Recognition of an actinomycete isomerase by a nanobody

A valine in a helical stretch of the target, an isomerase from Actinomycetes, lay at the heart of the site, surrounded by small residues and with arginines close by. Every structure and outcome described here was predicted by computation, and none was checked by experiment.

Target sequence: MPQITVQYPAALAVGFDRRGFALAAHAAASDLISSALEGFKTRFLVLDETVVGDGNPNSHMLHAIVDILPGRPEELKTRLGKLVLGLLEAHLTIPSAYSVQVTTEIRELHRYHQRVLP

Starting nanobody: EVQLVESGGGLVQPGGSLRLSCAASGGTSSSSVTGWFRQAPGKEREFVAAINTRDGLGAYADSVKGRFTISADNSKNTAYLQMNSLKPEDTAVYYCAKANPRRGFDWGQGTLVTVSS

Computed backbone of the complex, before any changes:
Amino acid sequence: MPQITVQYPAALAVGFDRRGFALAAHAAASDLISSALEGFKTRFLVLDETVVGDGNPNSHMLHAIVDILPGRPEELKTRLGKLVLGLLEAHLTIPSAYSVQVTTEIRELHRYHQRVLP
Amino acid sequence: EVQLVESGGGLVQPGGSLRLSCAASGGTSSSSVTGWFRQAPGKEREFVAAINTRDGLGAYADSVKGRFTISADNSKNTAYLQMNSLKPEDTAVYYCAKANPRRGFDWGQGTLVTVSS
Repeated sequence: MPQITVQYPAALAVGFDRRGFALAAHAAASDLISSALEGFKTRFLVLDETVVGDGNPNSHMLHAIVDILPGRPEELKTRLGKLVLGLLEAHLTIPSAYSVQVTTEIRELHRYHQRVLP
Repeated sequence: EVQLVESGGGLVQPGGSLRLSCAASGGTSSSSVTGWFRQAPGKEREFVAAINTRDGLGAYADSVKGRFTISADNSKNTAYLQMNSLKPEDTAVYYCAKANPRRGFDWGQGTLVTVSS
């Protein structure tokens, strides 16, 4: 059920181990929140243009949204957010000229439905 | 650590084309992504393009979209940057790069591209 969306600028692509992040996040979050591994889905959206703060071209951002079913305690959601943030940091290598704001947000899914096909 | 060697730079007229090569050898790299950066005199190094060799997907800086194409030949451990419709503002030293296991980048020595009449 967890849906993970990571938005990142093209300028960070060389240093971002996206597949390594996703697999690590699925395993660790599955354990943390007792959610079946096969339900985790991560997508990466590369951004053509980003503007941070005053528009300095060396200022970048990366943002992950983690959507889970409702009902987990607030403390657990805080731990999940920090877990995902740490895994993003561990899978990013940043050029020395860049300043990067890495952020996460935990959201709750509203009226979530799934079907496995065929 | 991987060694990266760029080639293919040179002098070309505006509107012309060049193909850069980045051959990787030695060492172990944890990254499936190879990228190109460039640095013009007096400017900071800037991102140009990257390719994930696992799925073949490329990403480009806005300034080169539609003109540059990144590709890879995994059998030769080589990435290519096809640069078409070159402009004087593309003049720079071009570097290829890969992230390394020690959370840094392995850089090539650079190849100079000059776009001038």

Residues are numbered sequentially along each chain, not by an antibody scheme. The valine, target V14, initially met binder V33 in CDR1, F37 and F47 in the framework, and F105 in CDR3. F105 also reached target G15 and the loop residues T93, I94 and P95. Binder K65 formed a salt bridge with target D48, while binder R54 lay against the similarly charged target R19. All mutations were in the binder, and each candidate was made from the running best and compared with it.

1. F105Y appeared inconsequential for predicted binding. The CDR3 tyrosine stayed against target V14, G15, T93 and P95 and added a hydrogen bond to the G15 backbone. It gave up I94, however, and binder F47 lost touch with V14. The gain and losses may have cancelled, and the starting design remained the running best.

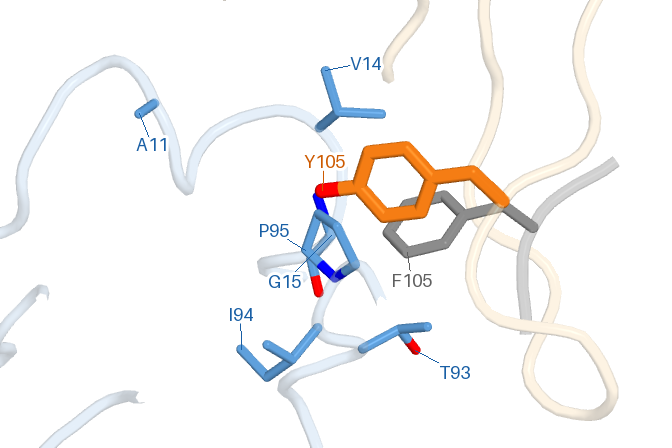
F105Y beside target V14, G15 and T93 to P95, with the old side chain gray, the new one orange and target residues blue. Dashes in these pictures mark polar contacts in a single prediction; some don't hold up in repeat predictions, and the text doesn't count them.

2. V33N made the nanobody bind far better in the prediction. Valine at this CDR1 position had offered only nonpolar contact with target V14. Asparagine preserved that contact and formed hydrogen bonds to target R18 and the backbone of A13 and F16. An amide both donates and accepts hydrogen bonds, which probably suited the polar groups around V14. Although binder F105 lost contact with target G15, this candidate became the running best.

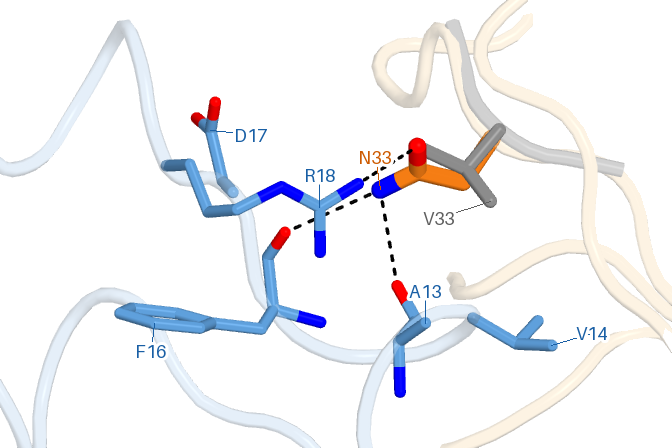
V33N with target A13, V14, F16, D17 and R18.

3. The model estimated that N33I greatly diminished binding. Isoleucine still rested on target V14, but its hydrocarbon side chain could not replace the hydrogen bonds to A13, F16 and R18. Binder R103 gained bonds to the backbone of target E89 and A90, and binder F105 regained target G15, evidently without making up the loss. N33 was retained.

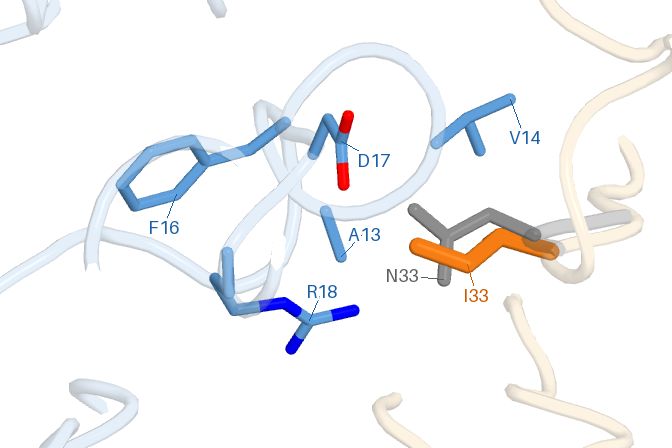
N33I with target A13, V14, F16, D17 and R18.

4. F105H, within CDR3, was predicted to strongly disfavor binding. Histidine kept contact with target V14, I94 and P95 but lost T93, and binder D62 came near target D48, another negative charge. The smaller, more polar ring was probably a poor cover for this largely nonpolar patch. The mutation was discarded.

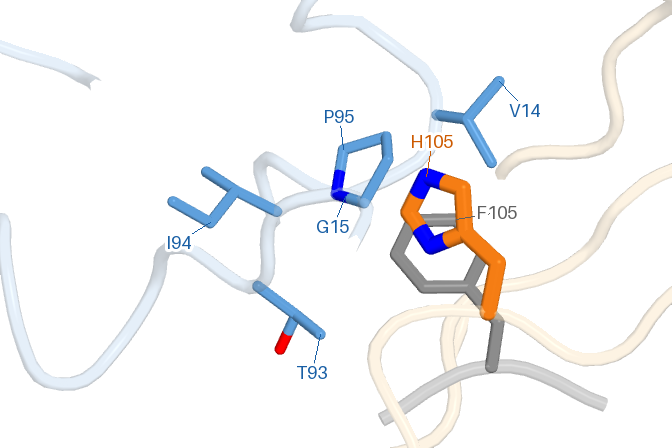
F105H with target V14, G15, T93, I94 and P95.

5. Following F105E, predicted binding was sharply reduced. Phenylalanine had bridged target V14 and the loop from T93 to P95, whereas the glutamate variant could not be placed reliably on the target. Its contacts were therefore unknown, though burying a carboxylate against such a surface would be expected to be costly. F105 stayed.

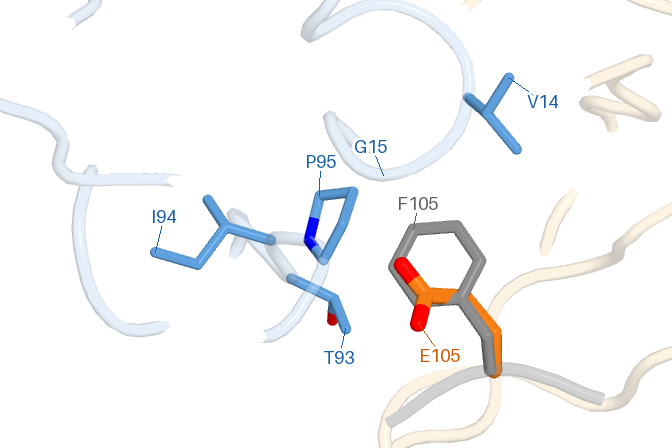
F105E, laid onto the earlier design's pose, with target V14, G15, T93, I94 and P95.

6. The N52K variant was, by prediction, much the weaker binder. The CDR2 asparagine had only grazed target R18. Lysine grazed both R18 and R19, and binder R54 no longer rested against R19. Such faint contacts explained little, but an added positive charge near these arginines was a plausible cause. N52 was kept.

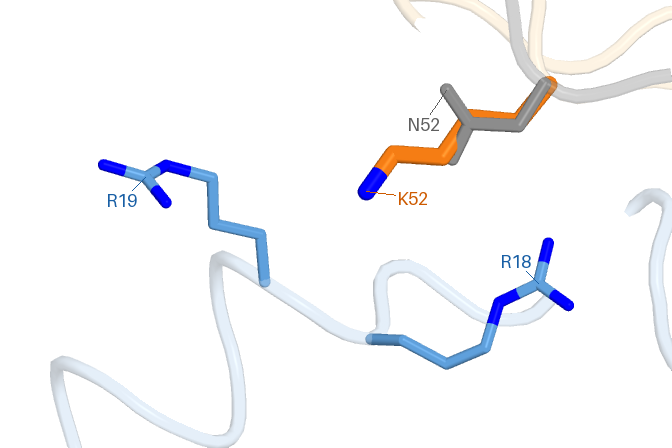
N52K with target R18 and R19.

7. G35A+G104N appeared highly detrimental to predicted binding. Binder G35 in CDR1 had lightly brushed target V14, and binder G104 in CDR3 had done the same at target T93. With both replaced, no dependable arrangement of the complex emerged. Glycine permits close approach and unusual backbone angles, so either replacement could have disturbed the fit. Neither was carried forward.

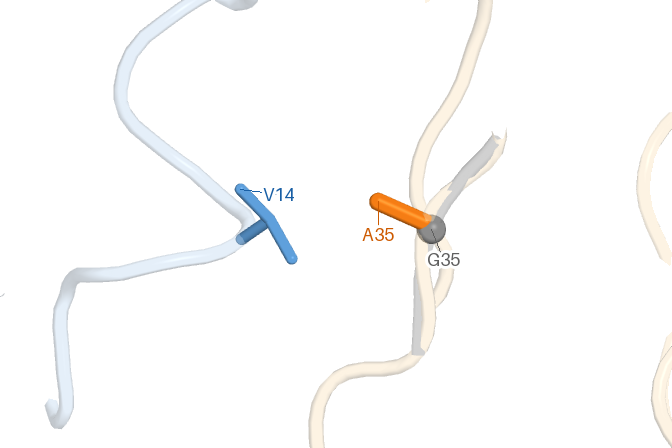
G35A with target V14.

8. F105L made the nanobody bind worse, according to the model. Of the phenylalanine's partners, target V14, T93, I94 and P95, leucine held only P95, and binder D62 again approached target D48. Hydrophobicity alone seemed insufficient, since the branched side chain lacked the reach and flat face of the ring. The running best was unchanged.

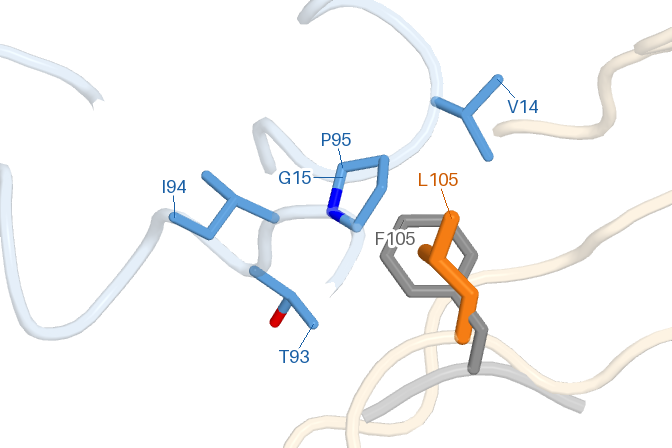
F105L with target V14, G15, T93, I94 and P95.

9. The model estimated that G104R+F105W greatly diminished binding. Arginine, like the glycine before it, scarcely met target T93. Tryptophan kept the phenylalanine's partners and added target G15. Binder R103 gained contact with target A90 and T93, while binder F37 lost target P95. These contacts did not explain so large a decline. Extra bulk at either position might have strained CDR3, and both mutations were dropped.

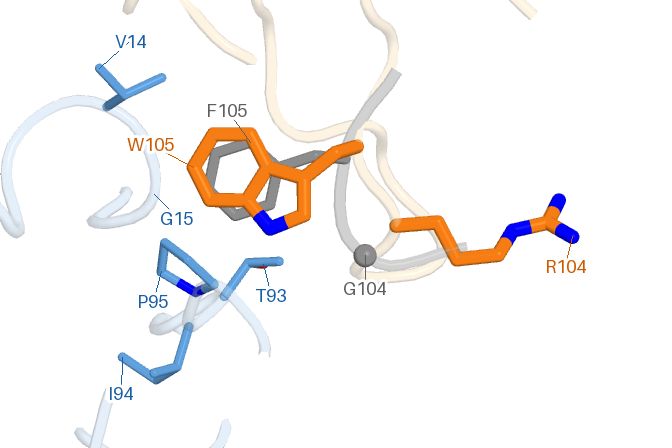
G104R+F105W with target V14, G15, T93, I94 and P95.

10. R54G+F105L, in CDR2 and CDR3, was computed to strongly disfavor binding. Glycine removed the like-charge pairing with target R19, but also the packing against it, and made no lasting contact of its own. Leucine again reached only target P95, which binder F37 lost, and binder D62 neared target D48. A new bond from binder N33 to the target V14 backbone did not rescue the candidate. Since F105L alone had done less harm, R54 may have been useful despite its charge. Both mutations were set aside.

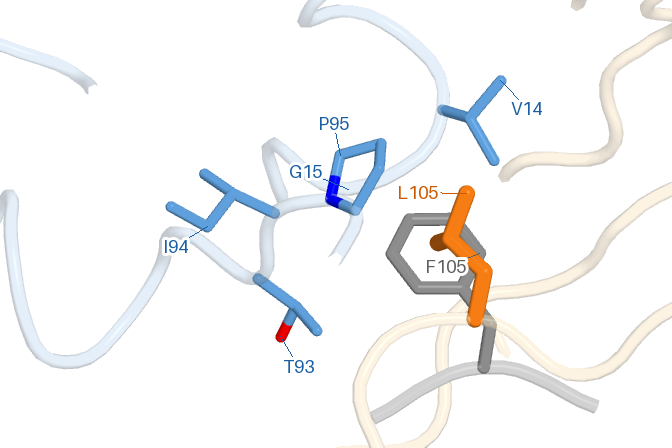
F105L with target V14, G15, T93, I94 and P95.

11. Following N33T, predicted binding was reduced. Threonine maintained the contact with target V14 and the hydrogen bond to R18, but not the bonds to the A13 and F16 backbone. Binder F105 gained target G15, and binder F37 lost target P95. The penalty was milder than with isoleucine, suggesting that a hydroxyl did part of the amide's work. N33 remained.

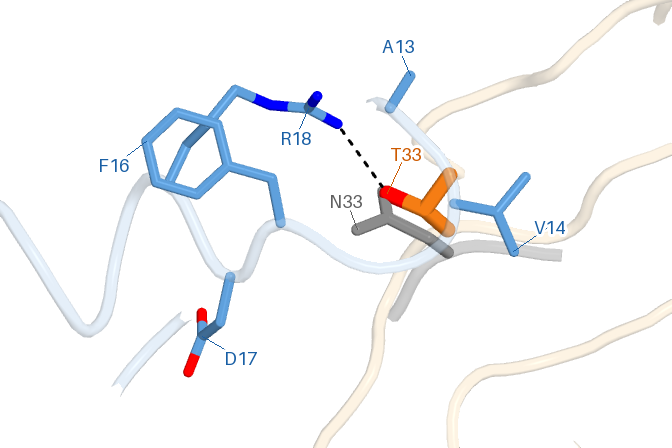
N33T with target A13, V14, F16, D17 and R18.

12. The T34V+R103K variant was predicted to be the stronger binder. Neither old residue had held a persistent contact in the running best. In CDR1, V34 now lightly touched target V14, and in CDR3, K103 formed hydrogen bonds to the backbone of target E89 and L92. Binder F105 also recovered target G15. Lysine's compact ammonium group may have suited the backbone carbonyls at this helix end, but neither mutation was tried alone, so the credit belonged to the pair. This candidate became the running best.

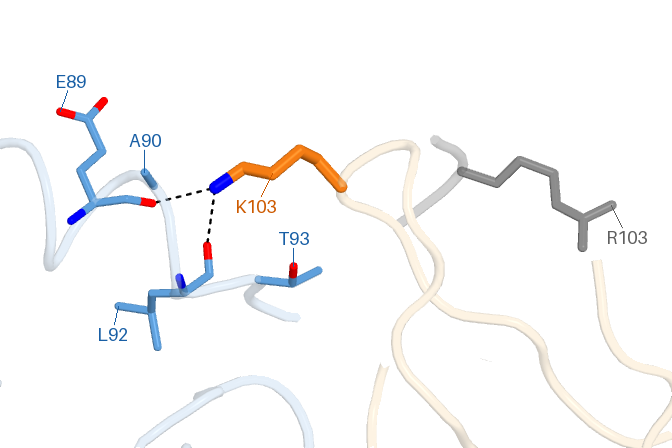
R103K, with the old binder laid onto the new pose, beside target E89, A90, L92 and T93.

13. S31N+F105Y appeared to have little consequence for predicted binding. The CDR1 serine had just skimmed target V14, whereas asparagine lay against target D17. Tyrosine kept all the phenylalanine's contacts and bonded to the target G15 backbone. Meanwhile, binder F37 lost target V14 and P95, and binder F47 lost V14. New contacts seemed to come at the framework's expense, and neither mutation was adopted.

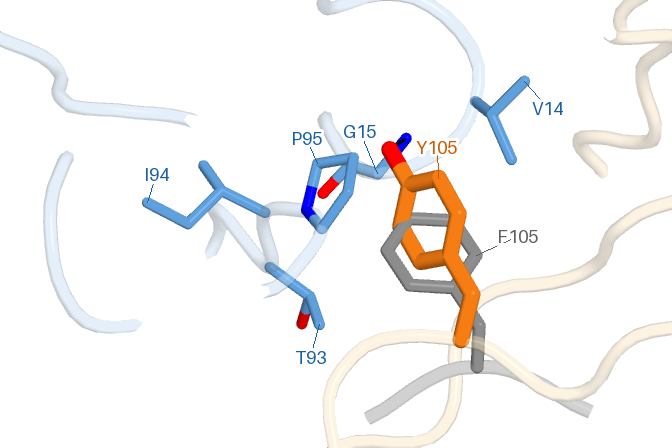
F105Y with target V14, G15, T93, I94 and P95.

14. N33D+G104A made the nanobody a poorer binder in the prediction. Aspartate rested against target A13 and V14 and formed a salt bridge with R18, but lost the bonds to the A13 and F16 backbone, as expected of a carboxylate unable to donate to carbonyls. Alanine, like glycine, only grazed target T93. Binder F37, F47 and A50 lost contact with target P95, V14 and A13, respectively. The lost backbone bonds were a likely cause, though G104A could have contributed. Both mutations were rejected.

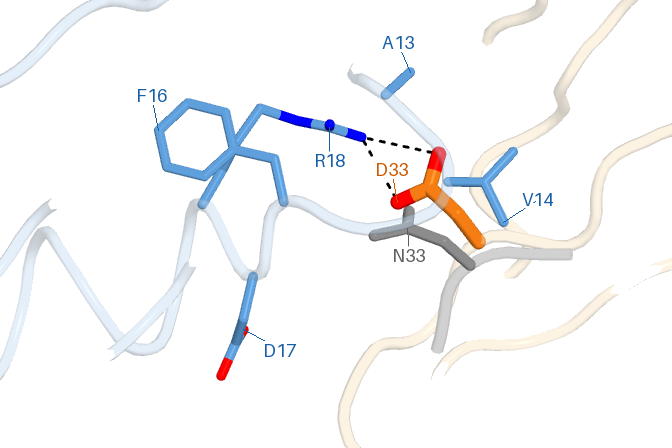
N33D with target A13, V14, F16, D17 and R18.

15. The model estimated that G35F severely diminished binding. Glycine had sat just within reach of target V14, and with phenylalanine the nanobody found no trustworthy placement. Together with the earlier candidate containing G35A, this suggested that the position had little room for a side chain. G35 was preserved.

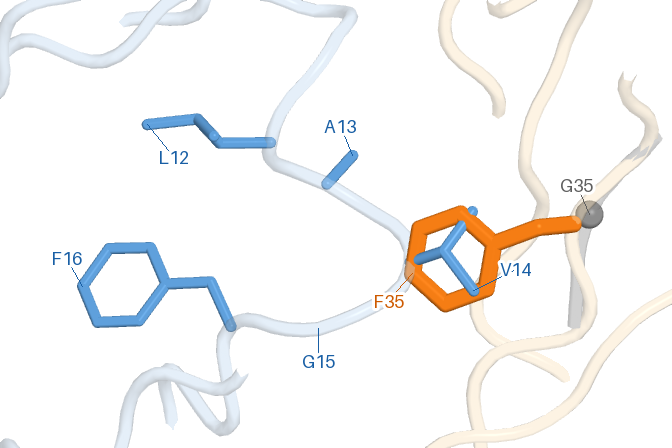
G35F, laid onto the earlier design's pose, with target L12 to F16.

16. V34I+F105Y, in CDR1 and CDR3, had an essentially neutral influence on predicted binding. Isoleucine touched target V14 as lightly as valine had. Tyrosine retained the ring's contacts and bonded to the backbone of target G15 and T93, and binder N33 gained contact with target A13. Against this, binder F37 and F47 lost target V14, and binder K103 lost its bond to target E89. The exchange again seemed even, and the running best stood.

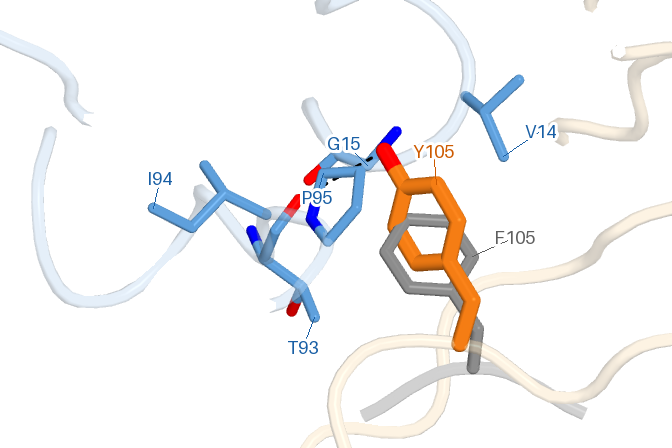
F105Y with target V14, G15, T93, I94 and P95.

The best design overall was candidate 12, which carried V33N+T34V+R103K. It was predicted to bind far better than the starting nanobody, with a confidently modelled interface.

Final nanobody: EVQLVESGGGLVQPGGSLRLSCAASGGTSSSSNVGWFRQAPGKEREFVAAINTRDGLGAYADSVKGRFTISADNSKNTAYLQMNSLKPEDTAVYYCAKANPRKGFDWGQGTLVTVSS

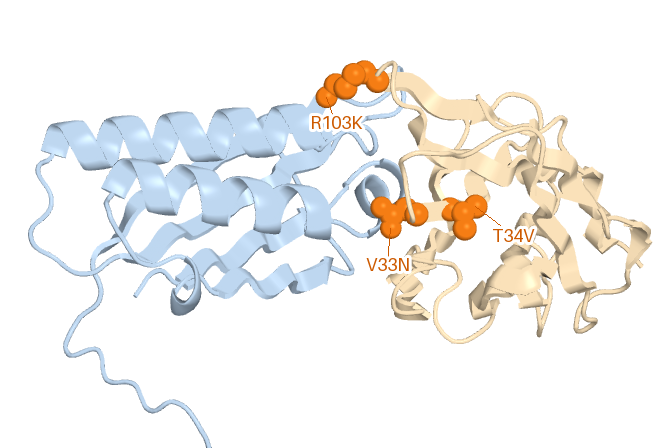
The whole final complex, with the target pale blue, the binder pale orange and the side chains that differ from the start as orange spheres.

The predictions favored a nonpolar enclosure for target V14, supplied by binder F37, F47, A50 and F105, with hydrogen bonds to the target backbone around it. At binder position 33 they favored asparagine, which engaged target A13, F16 and R18 together. At position 105 they favored phenylalanine, spanning target V14 and the loop from T93 to P95, with tyrosine an equal alternative. Binder K103, bonded to target E89 and L92, was favored in combination with V34. The salt bridge between binder K65 and target D48 persisted, but its value was not tested.

The predictions argued against purely nonpolar side chains at binder position 33, against smaller or charged ones at 105, against bulk at 35, and against a lysine at 52 near target R18 and R19. Keeping G104 and R54 was the cautious choice, since every candidate that replaced either fared worse, although always alongside another mutation. Added contacts were no guarantee of better predicted binding, particularly when the framework rings lost their hold on target V14 or P95.